# A nanobody against an AsnC family transcriptional regulator

The target was an AsnC family transcriptional regulator from Paracoccaceae.

Target sequence: MNCVFVQFRCTPGKTYEVATAIYDREIVSELFSTSGDWDLIAKIYIPSDADVGHYLSEKLFDIPDIVRTLTTMTFKAF

Starting nanobody, numbered sequentially along the chain: EVQLVESGGGLVQAGGSLRLSCAASGFTSPPRSTTWYRQAPGKEREWVAAIYSNGIIYYADSVKGRFTISRDNSKNTVYLQMNSLKPEDTAVYYCNVETEVGPGLYDMYWGQGTQVTVSS

Structure prediction before any mutation:
């Protein structure tokens, strides 16, 4: 499993609905609302042999009201 | 102004075929991916098929061998050819486009959907 972080910008007023939908997919290890330019951040473990973009598209990005995402790959935990 | 318009839906008997189109306009660069999703009444939206700018194509297991995704760059249009349709394929079909606006940073756009109804 590889660890990635995904930040979400949501349609205004829809953050709680989006967060609920993300949480219900049971693929996030942690999910937080955040201040600043982003509404949510998720910590997600992805199978090592999976294409990250495709995995996220298949599992999460069907959710309406996600308007922008930032996916941050990780290499090593310290 | 970015627009995505799905078309080609309709009513068809089981075993029949339909070709859906997702026509894109207003994009400043080619999409990174175009994905078809579908949503049956009372269900969550389901991922169906995707085509990436590098030519890689994915299908959901439930549609492999029956559906074919393709792209015509001259028309900025992605097609979903649906053959051997079954009643369980009945849904509103949506296209989604991701555009890369920076490394790992994507803008996401949805069309309004097109209804597909497959009668038994």
């Amino acid at each position: 499993m590889n660890c990635v972080f995904v930040q979400f910008r949501c349609t205004p007023g829809k953050t709680y609905e989006v967060a609920t939908a993300i949480y219900d997919r049971e693929i996030v290890s942690e999910l937080f609302s955040t201040s600043g330019d982003w509404d949510l951040i998720a910590k997600i473990y992805i199978p090592s042999d999976a294409d990250v973009g495709h995995y996220l598209s298949e599992k999460l990005f069907d959710i309406p009201d996600i308007v922008r995402t930032l996916t941050t790959m990780t290499f090593k935990a310290f | 102004e970015v627009q995505l318009v799905e078309s080609g839906g309709g009513l068809v008997q089981a075993g029949g075929s339909l070709r859906l189109s997702c026509a894109a306009s207003g994009f400043t660069s080619p999409p990174r991916s175009t994905t078809w999703y579908r949503q049956a009444p009372g269900k969550e939206r389901e991922w169906v098929a995707a085509i990436y700018s590098n030519g890689i194509i994915y299908y959901a297991d439930s549609v492999k061998g029956r559906f074919t995704i393709s792209r015509d760059n001259s028309k900025n249009t992605v097609y979903l050819q649906m053959n051997s349709l079954k009643p369980e394929d009945t849904a509103v079909y949506y296209c989604n486009v991701e555009t890369e606006v920076g490394p790992g940073l994507y803008d996401m756009y949805w069309g309004q959907g097109t209804q597909v109804t497959v009668s038994s």

Every structure and every change in binding described here was computed, not measured.

## CDR3 and CDR2 at the target's strand and helix

We began with two edits to the nanobody: phenylalanine in place of Tyr58, in CDR2, and lysine in place of Leu105, in CDR3. The pair ranked far worse than the starting design, which remained our reference. Tyr58 had rested against the target's His54, and Leu105 against its Trp38, Arg68 and Leu70. The edited nanobody could not be placed reliably on the target. A positive lysine beside Arg68 was a plausible culprit, but this step could not separate the edits.

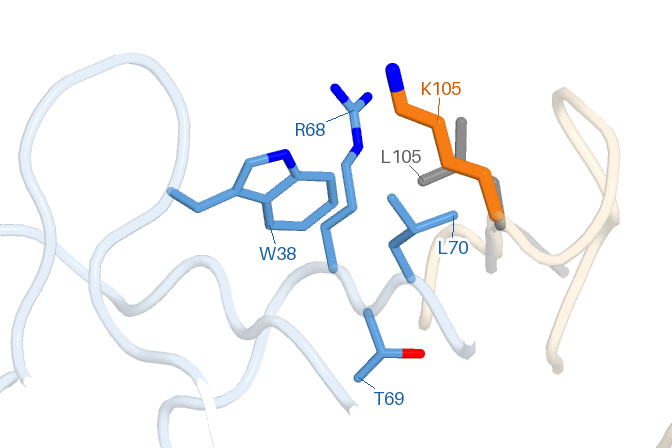
Lysine in place of Leu105 near the target's Trp38, Arg68, Thr69 and Leu70, with the old side chain gray, the new one orange and target residues blue. The close-ups each come from a single predicted structure, whose polar contacts are dashed; the text follows the consensus of the predictions, so the two can differ.

Next came glutamine in place of Glu98 and serine in place of Asp107, both in CDR3. Computed binding went down, and neither was kept. Glu98 had only grazed the target's Phe61, whereas glutamine hydrogen-bonded to its Ser57, and the binder's Tyr37 lost a bond to that serine. At 107, a salt bridge to the target's Arg68 became a hydrogen bond. Giving up that charge pairing may have been the cost.

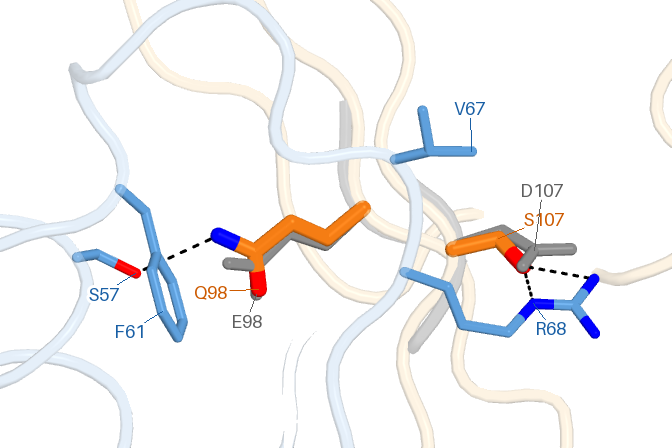
Serine in place of Asp107 and glutamine in place of Glu98, with the target's Ser57, Phe61, Val67 and Arg68.

We then tried glutamate in place of Leu105. The calculation favored it, and it became the reference. Like leucine, glutamate lay against the target's Trp38, Arg68 and Leu70, but it added a salt bridge to Arg68. Its carbon stem supplied packing while its tip met an opposite charge, which was presumably one way to suit this site.

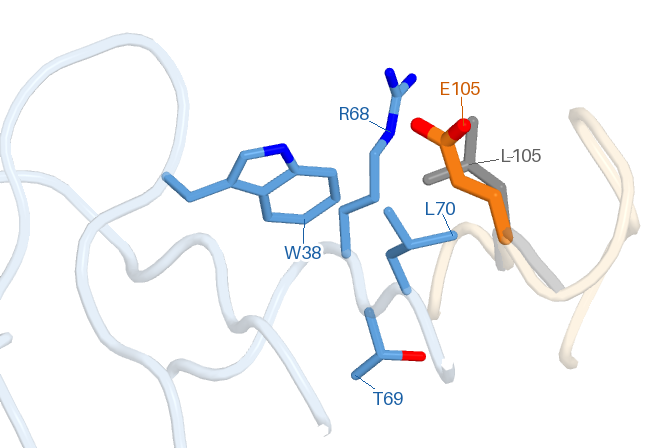
Glutamate in place of Leu105, beside the target's Trp38, Arg68, Thr69 and Leu70.

Onto that design went glutamine in place of Glu98 and aspartate in place of Gly104. Together they were predicted to be advantageous, and both joined Glu105 in the reference. Gln98 again bonded to the target's Ser57 at the expense of the binder's Tyr37. Asp104 kept glycine's backbone hydrogen bond to the target's Thr71 and also packed against that residue. Either edit, or both, could have supplied the gain.

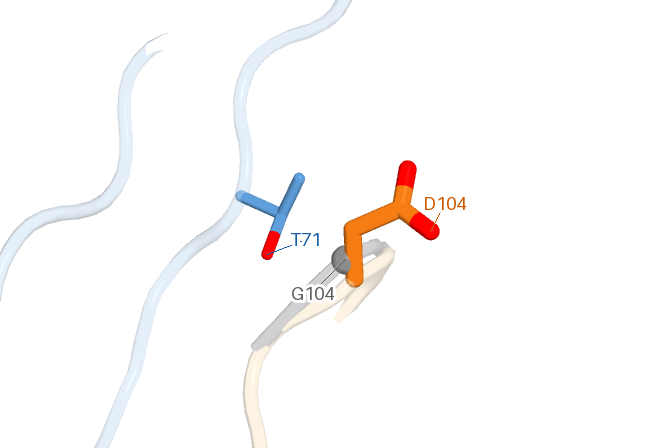
Aspartate in place of Gly104, next to the target's Thr71.

## Around the helix and along the CDR3 loop

With glycine in place of Tyr58, computed binding fell sharply, so the tyrosine stayed. Its ring had lain against His54 on the target's helix, and glycine made no lasting contact. The binder's framework residue Trp47 lost its hold on His54 too, suggesting that the ring supported a larger aromatic cluster.

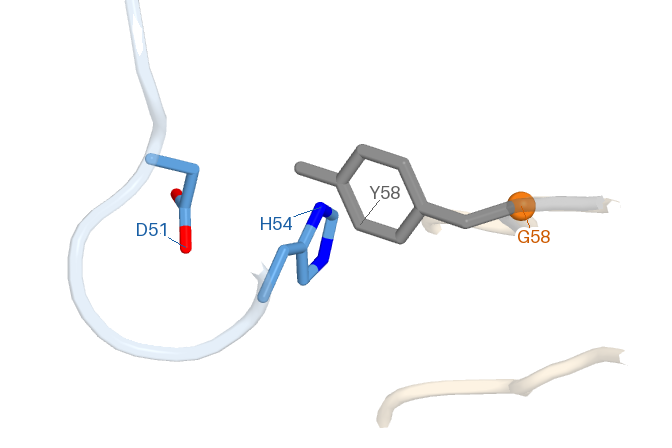
Glycine in place of Tyr58, with the target's Asp51 and His54.

Lysine in place of Gln98 was disfavored, and we kept glutamine. Lysine preserved the hydrogen bond to the target's Ser57 and added packing on its Phe61, while the binder's Tyr37 regained its bond to Ser57. Those contacts did not explain the decline, though a positive charge may have been costly to shield from water here.

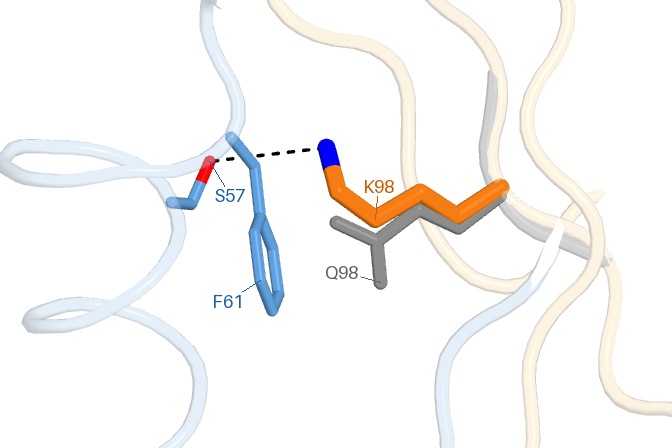
Lysine in place of Gln98, near the target's Ser57 and Phe61.

Leucine in place of Pro103, in CDR3, was predicted to be tolerated, with no gain to carry forward. Both residues merely brushed the target's Leu70, so the extra hydrophobic bulk apparently had little to work with.

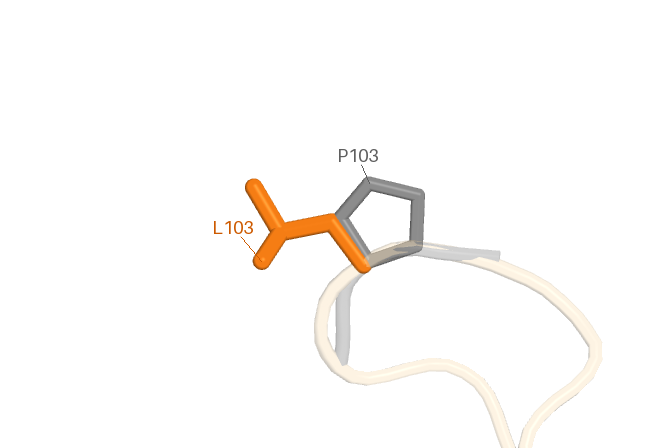
Leucine in place of Pro103, with no target residue near enough to be drawn.

Phenylalanine in place of Tyr58, this time alone, ranked about level with the reference, which kept its tyrosine. Either ring packed against the target's His54, so the hydroxyl seemed dispensable. This also pointed to Lys105 as the likelier problem in our first step, although the surrounding sequence had since changed.

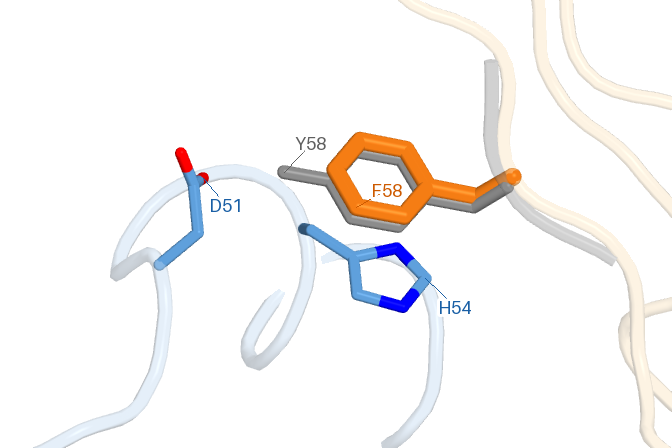
Phenylalanine in place of Tyr58, alongside the target's Asp51 and His54.

A similar edit in CDR3, phenylalanine in place of Tyr106, left computed binding essentially unchanged and was not adopted. Before and after, this position hydrogen-bonded backbone to backbone with Thr69 on the target's strand. Such a bond makes no use of the side-chain hydroxyl, which probably explained the indifference.

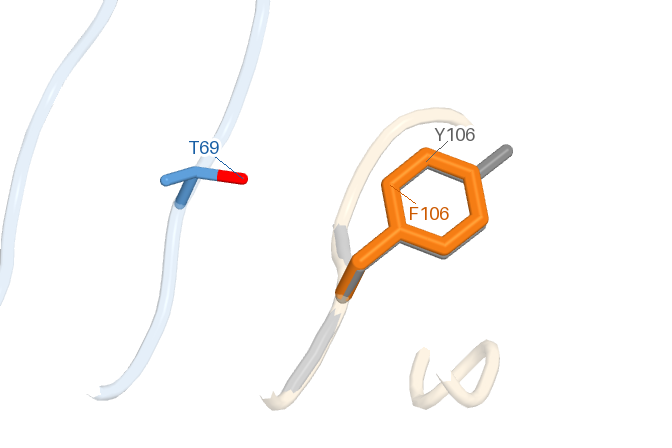
Phenylalanine in place of Tyr106, with the target's Thr69.

Asparagine in place of Glu105 ranked worse, and glutamate stayed. Of the target's Trp38, Arg68 and Leu70, asparagine touched only Leu70, and the salt bridge was gone. Short, polar and neutral, it seemed to offer neither a good packing surface nor a complementary charge.

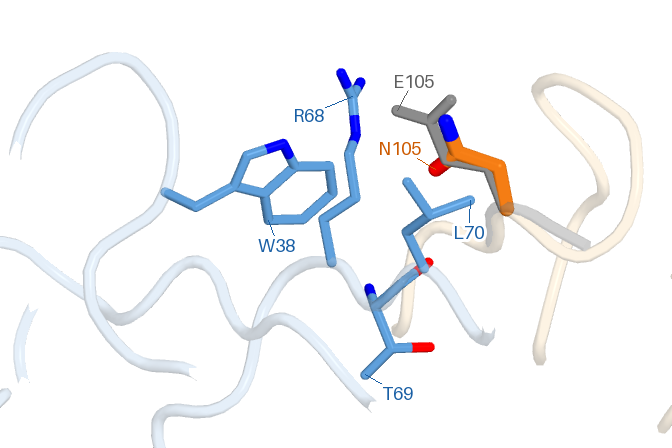
Asparagine in place of Glu105, near the target's Trp38, Arg68, Thr69 and Leu70.

For tyrosine in place of Asp104, the calculation showed no real preference, so the reference stood. Tyrosine kept the backbone bond and the packing with the target's Thr71, and also reached its Met73. With such different side chains ranking alike, this position did not appear to need a negative charge.

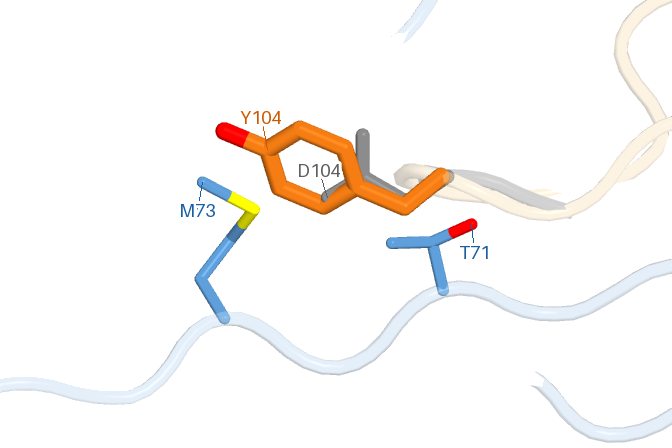
Tyrosine in place of Asp104, with the target's Thr71 and Met73.

Lysine in place of Tyr58 was predicted to be very damaging and was dropped. It still touched the target's His54 and even formed a salt bridge with the target's Glu58, while the binder's Ile56 came into contact with His54. But the binder's Trp47 lost that histidine, just as it had with glycine at 58. A new charge pair apparently could not replace an aromatic ring here.

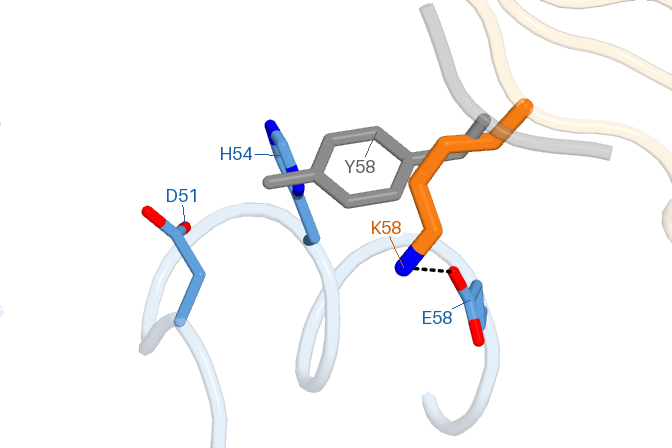
Lysine in place of the binder's Tyr58, with the target's Asp51, His54 and Glu58.

## The target's strand around Arg68

With valine in place of Glu105, computed binding held roughly steady, and we retained glutamate. Valine packed on the target's Arg68 and Leu70 but lost Trp38 and the salt bridge, and the binder's Asp104 stopped packing on the target's Thr71. So the salt bridge was not essential. A compact hydrophobic group may have been another way to suit the site, though the contacts did not show why valine matched glutamate when leucine had not.

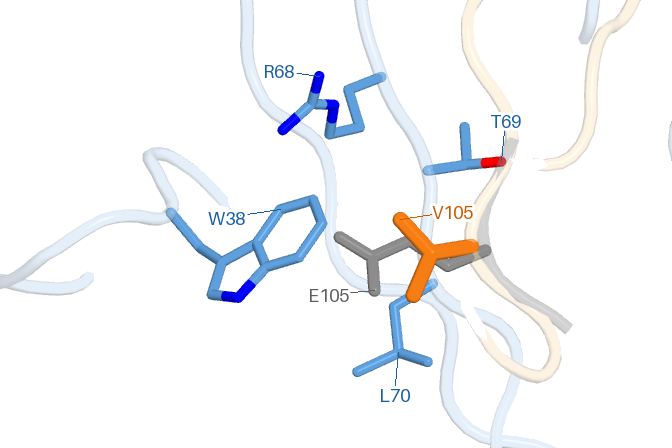
Valine in place of Glu105, beside the target's Trp38, Arg68, Thr69 and Leu70.

Arginine in place of Glu105 ranked far worse, leaving the reference as it was. The salt bridge and the packing on the target's Trp38 and Leu70 disappeared. Arginine touched only the target's Arg68, with which the binder's Val101 lost contact. Repulsion between like charges was a reasonable reading, and it fitted the earlier result with lysine.

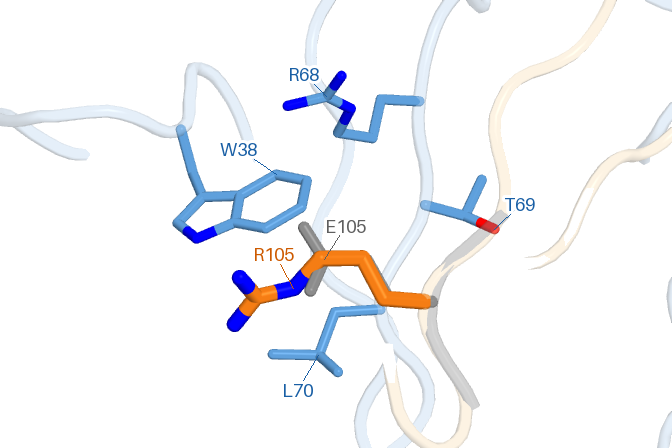
Arginine in place of Glu105, with the target's Trp38, Arg68, Thr69 and Leu70.

We then combined glutamate in place of Asp107 with phenylalanine in place of Met108, also in CDR3. The pair was predicted to be tolerated but no better, and neither was kept. Glu107 preserved the salt bridge to the target's Arg68 and packed against it, while the binder's Val101 lost that contact. Met108 had packed on the target's Phe61, Ile66 and Thr69, with a backbone bond to Val67; phenylalanine kept these and added packing on Val67 and Arg68. The edits might each have been neutral, or might have offset each other.

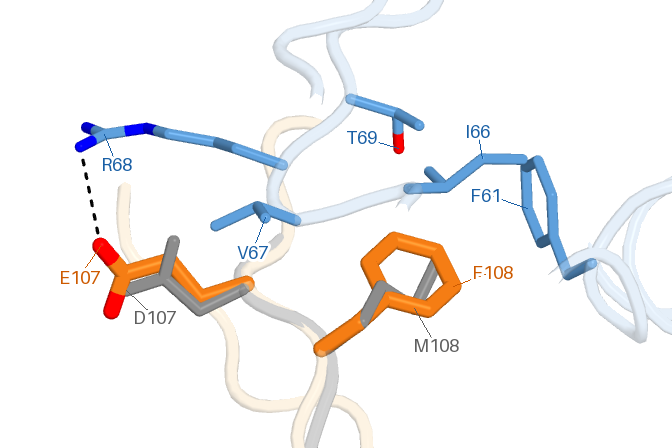
Phenylalanine in place of Met108 and glutamate in place of Asp107, with the target's Phe61, Ile66, Val67, Arg68 and Thr69.

Histidine in place of Met108 sent computed binding up and gave us a new reference. It kept methionine's contacts, extended the packing to the target's Val67 and Arg68, and added a hydrogen bond to its Thr69. A compact ring with polar nitrogens seemed well matched to a site with hydrophobic residues on one hand and a threonine on the other.

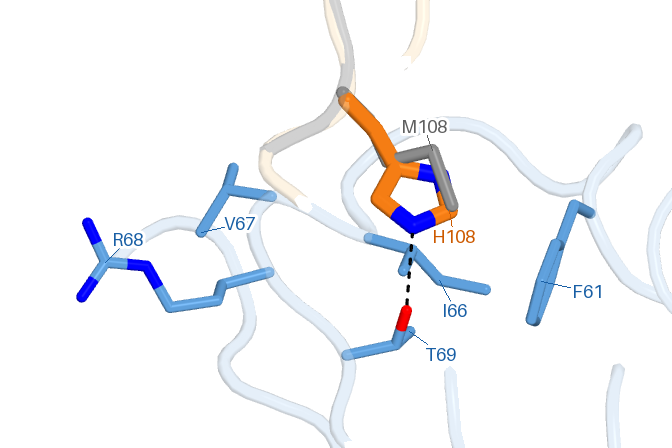
Histidine in place of Met108, among the target's Phe61, Ile66, Val67, Arg68 and Thr69.

Valine in place of Glu105, together with valine in place of His108, was disfavored, and both were set aside. Val105 kept its packing but lacked the salt bridge, and the binder's Asp104 again lost its packing on the target's Thr71. Val108 retained only packing and the backbone bond with the target's Val67, losing Phe61, Ile66, Arg68 and Thr69. Since valine at 105 had been tolerated earlier, the smaller side chain at 108 was the likelier cause.

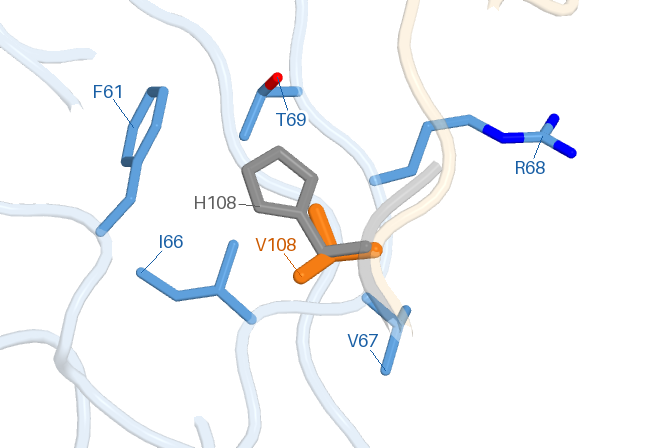
Valine in place of His108, with the target's Phe61, Ile66, Val67, Arg68 and Thr69.

Tyrosine in place of His108 also ranked worse, so histidine remained. Tyrosine kept most of the packing, the backbone bond to the target's Val67 and a hydrogen bond to its Thr69, but no longer packed on Val67. Elsewhere, the binder's Gln98 lost its bond to the target's Ser57 and Tyr37 gained one. A ring and a hydrogen bond were evidently not enough; the longer side chain may have disturbed the surrounding fit.

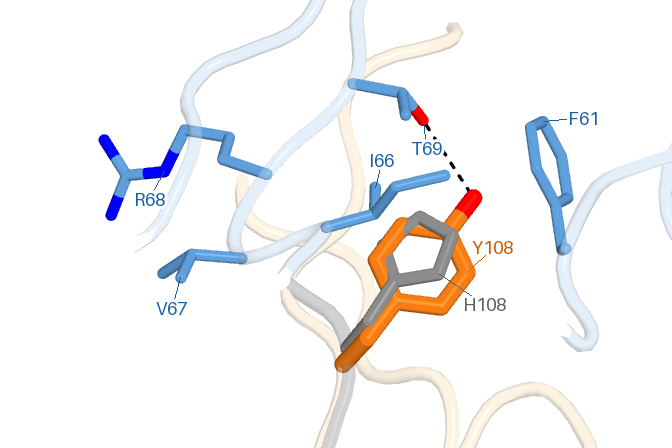
Tyrosine in place of His108, near the target's Phe61, Ile66, Val67, Arg68 and Thr69.

## CDR1 and the interface as a whole

Tyrosine in place of Arg32, in CDR1, made no appreciable difference to the ranking and was not carried forward. Arginine had only skimmed the target's Gly53, and tyrosine formed no persistent contact. This position appeared to lie at the fringe of the interface.

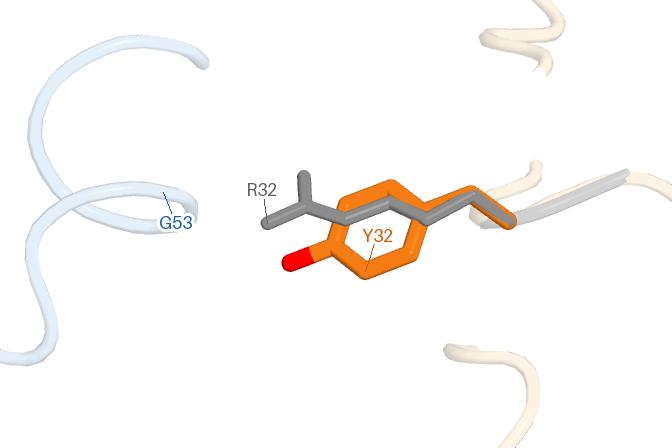
Tyrosine in place of Arg32, with the target's Gly53.

The best design overall was therefore the reference carrying Gln98, Asp104, Glu105 and His108. It ranked far better than the starting nanobody, and its interface was predicted with confidence.

Final sequence: EVQLVESGGGLVQAGGSLRLSCAASGFTSPPRSTTWYRQAPGKEREWVAAIYSNGIIYYADSVKGRFTISRDNSKNTVYLQMNSLKPEDTAVYYCNVQTEVGPDEYDHYWGQGTQVTVSS

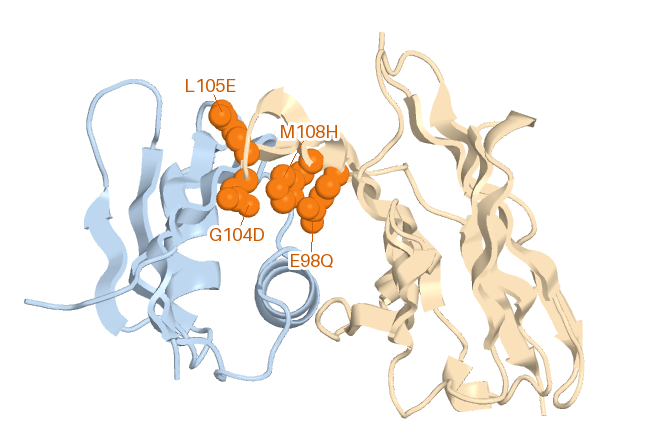
The whole final complex, with the target pale blue, the binder pale orange and side chains that differ from the start shown as orange spheres.

## What this target wants from a binder

Along the target's strand, the predictions favored a CDR3 whose residues 104, 106 and 108 paired through their backbones with Thr71, Thr69 and Val67. The side chains tried at 104 and 106 made little difference when changed alone, but 108 was selective. Histidine did best there, packing against the target's Phe61 and Ile66 and bonding to Thr69, while the larger tyrosine and probably the smaller valine were disfavored.

Around the target's Arg68, the predictions favored glutamate or valine at binder position 105, and disfavored asparagine and especially a positive charge. An acidic residue at 107 looked worth keeping, although it was never changed alone.

On the helix, the calculation favored an aromatic ring at binder position 58, either tyrosine or phenylalanine, meeting the target's His54 along with the binder's Trp47 and Tyr52. Glycine and lysine at 58 were the choices to avoid. At binder position 98, facing the target's Ser57, glutamine ranked above lysine. The framework's Tyr37 and Trp110 completed the modelled interface at the target's Phe61 and Asp62 but were never varied, and the edits at the binder's peripheral positions 32 and 103 brought no predicted gain.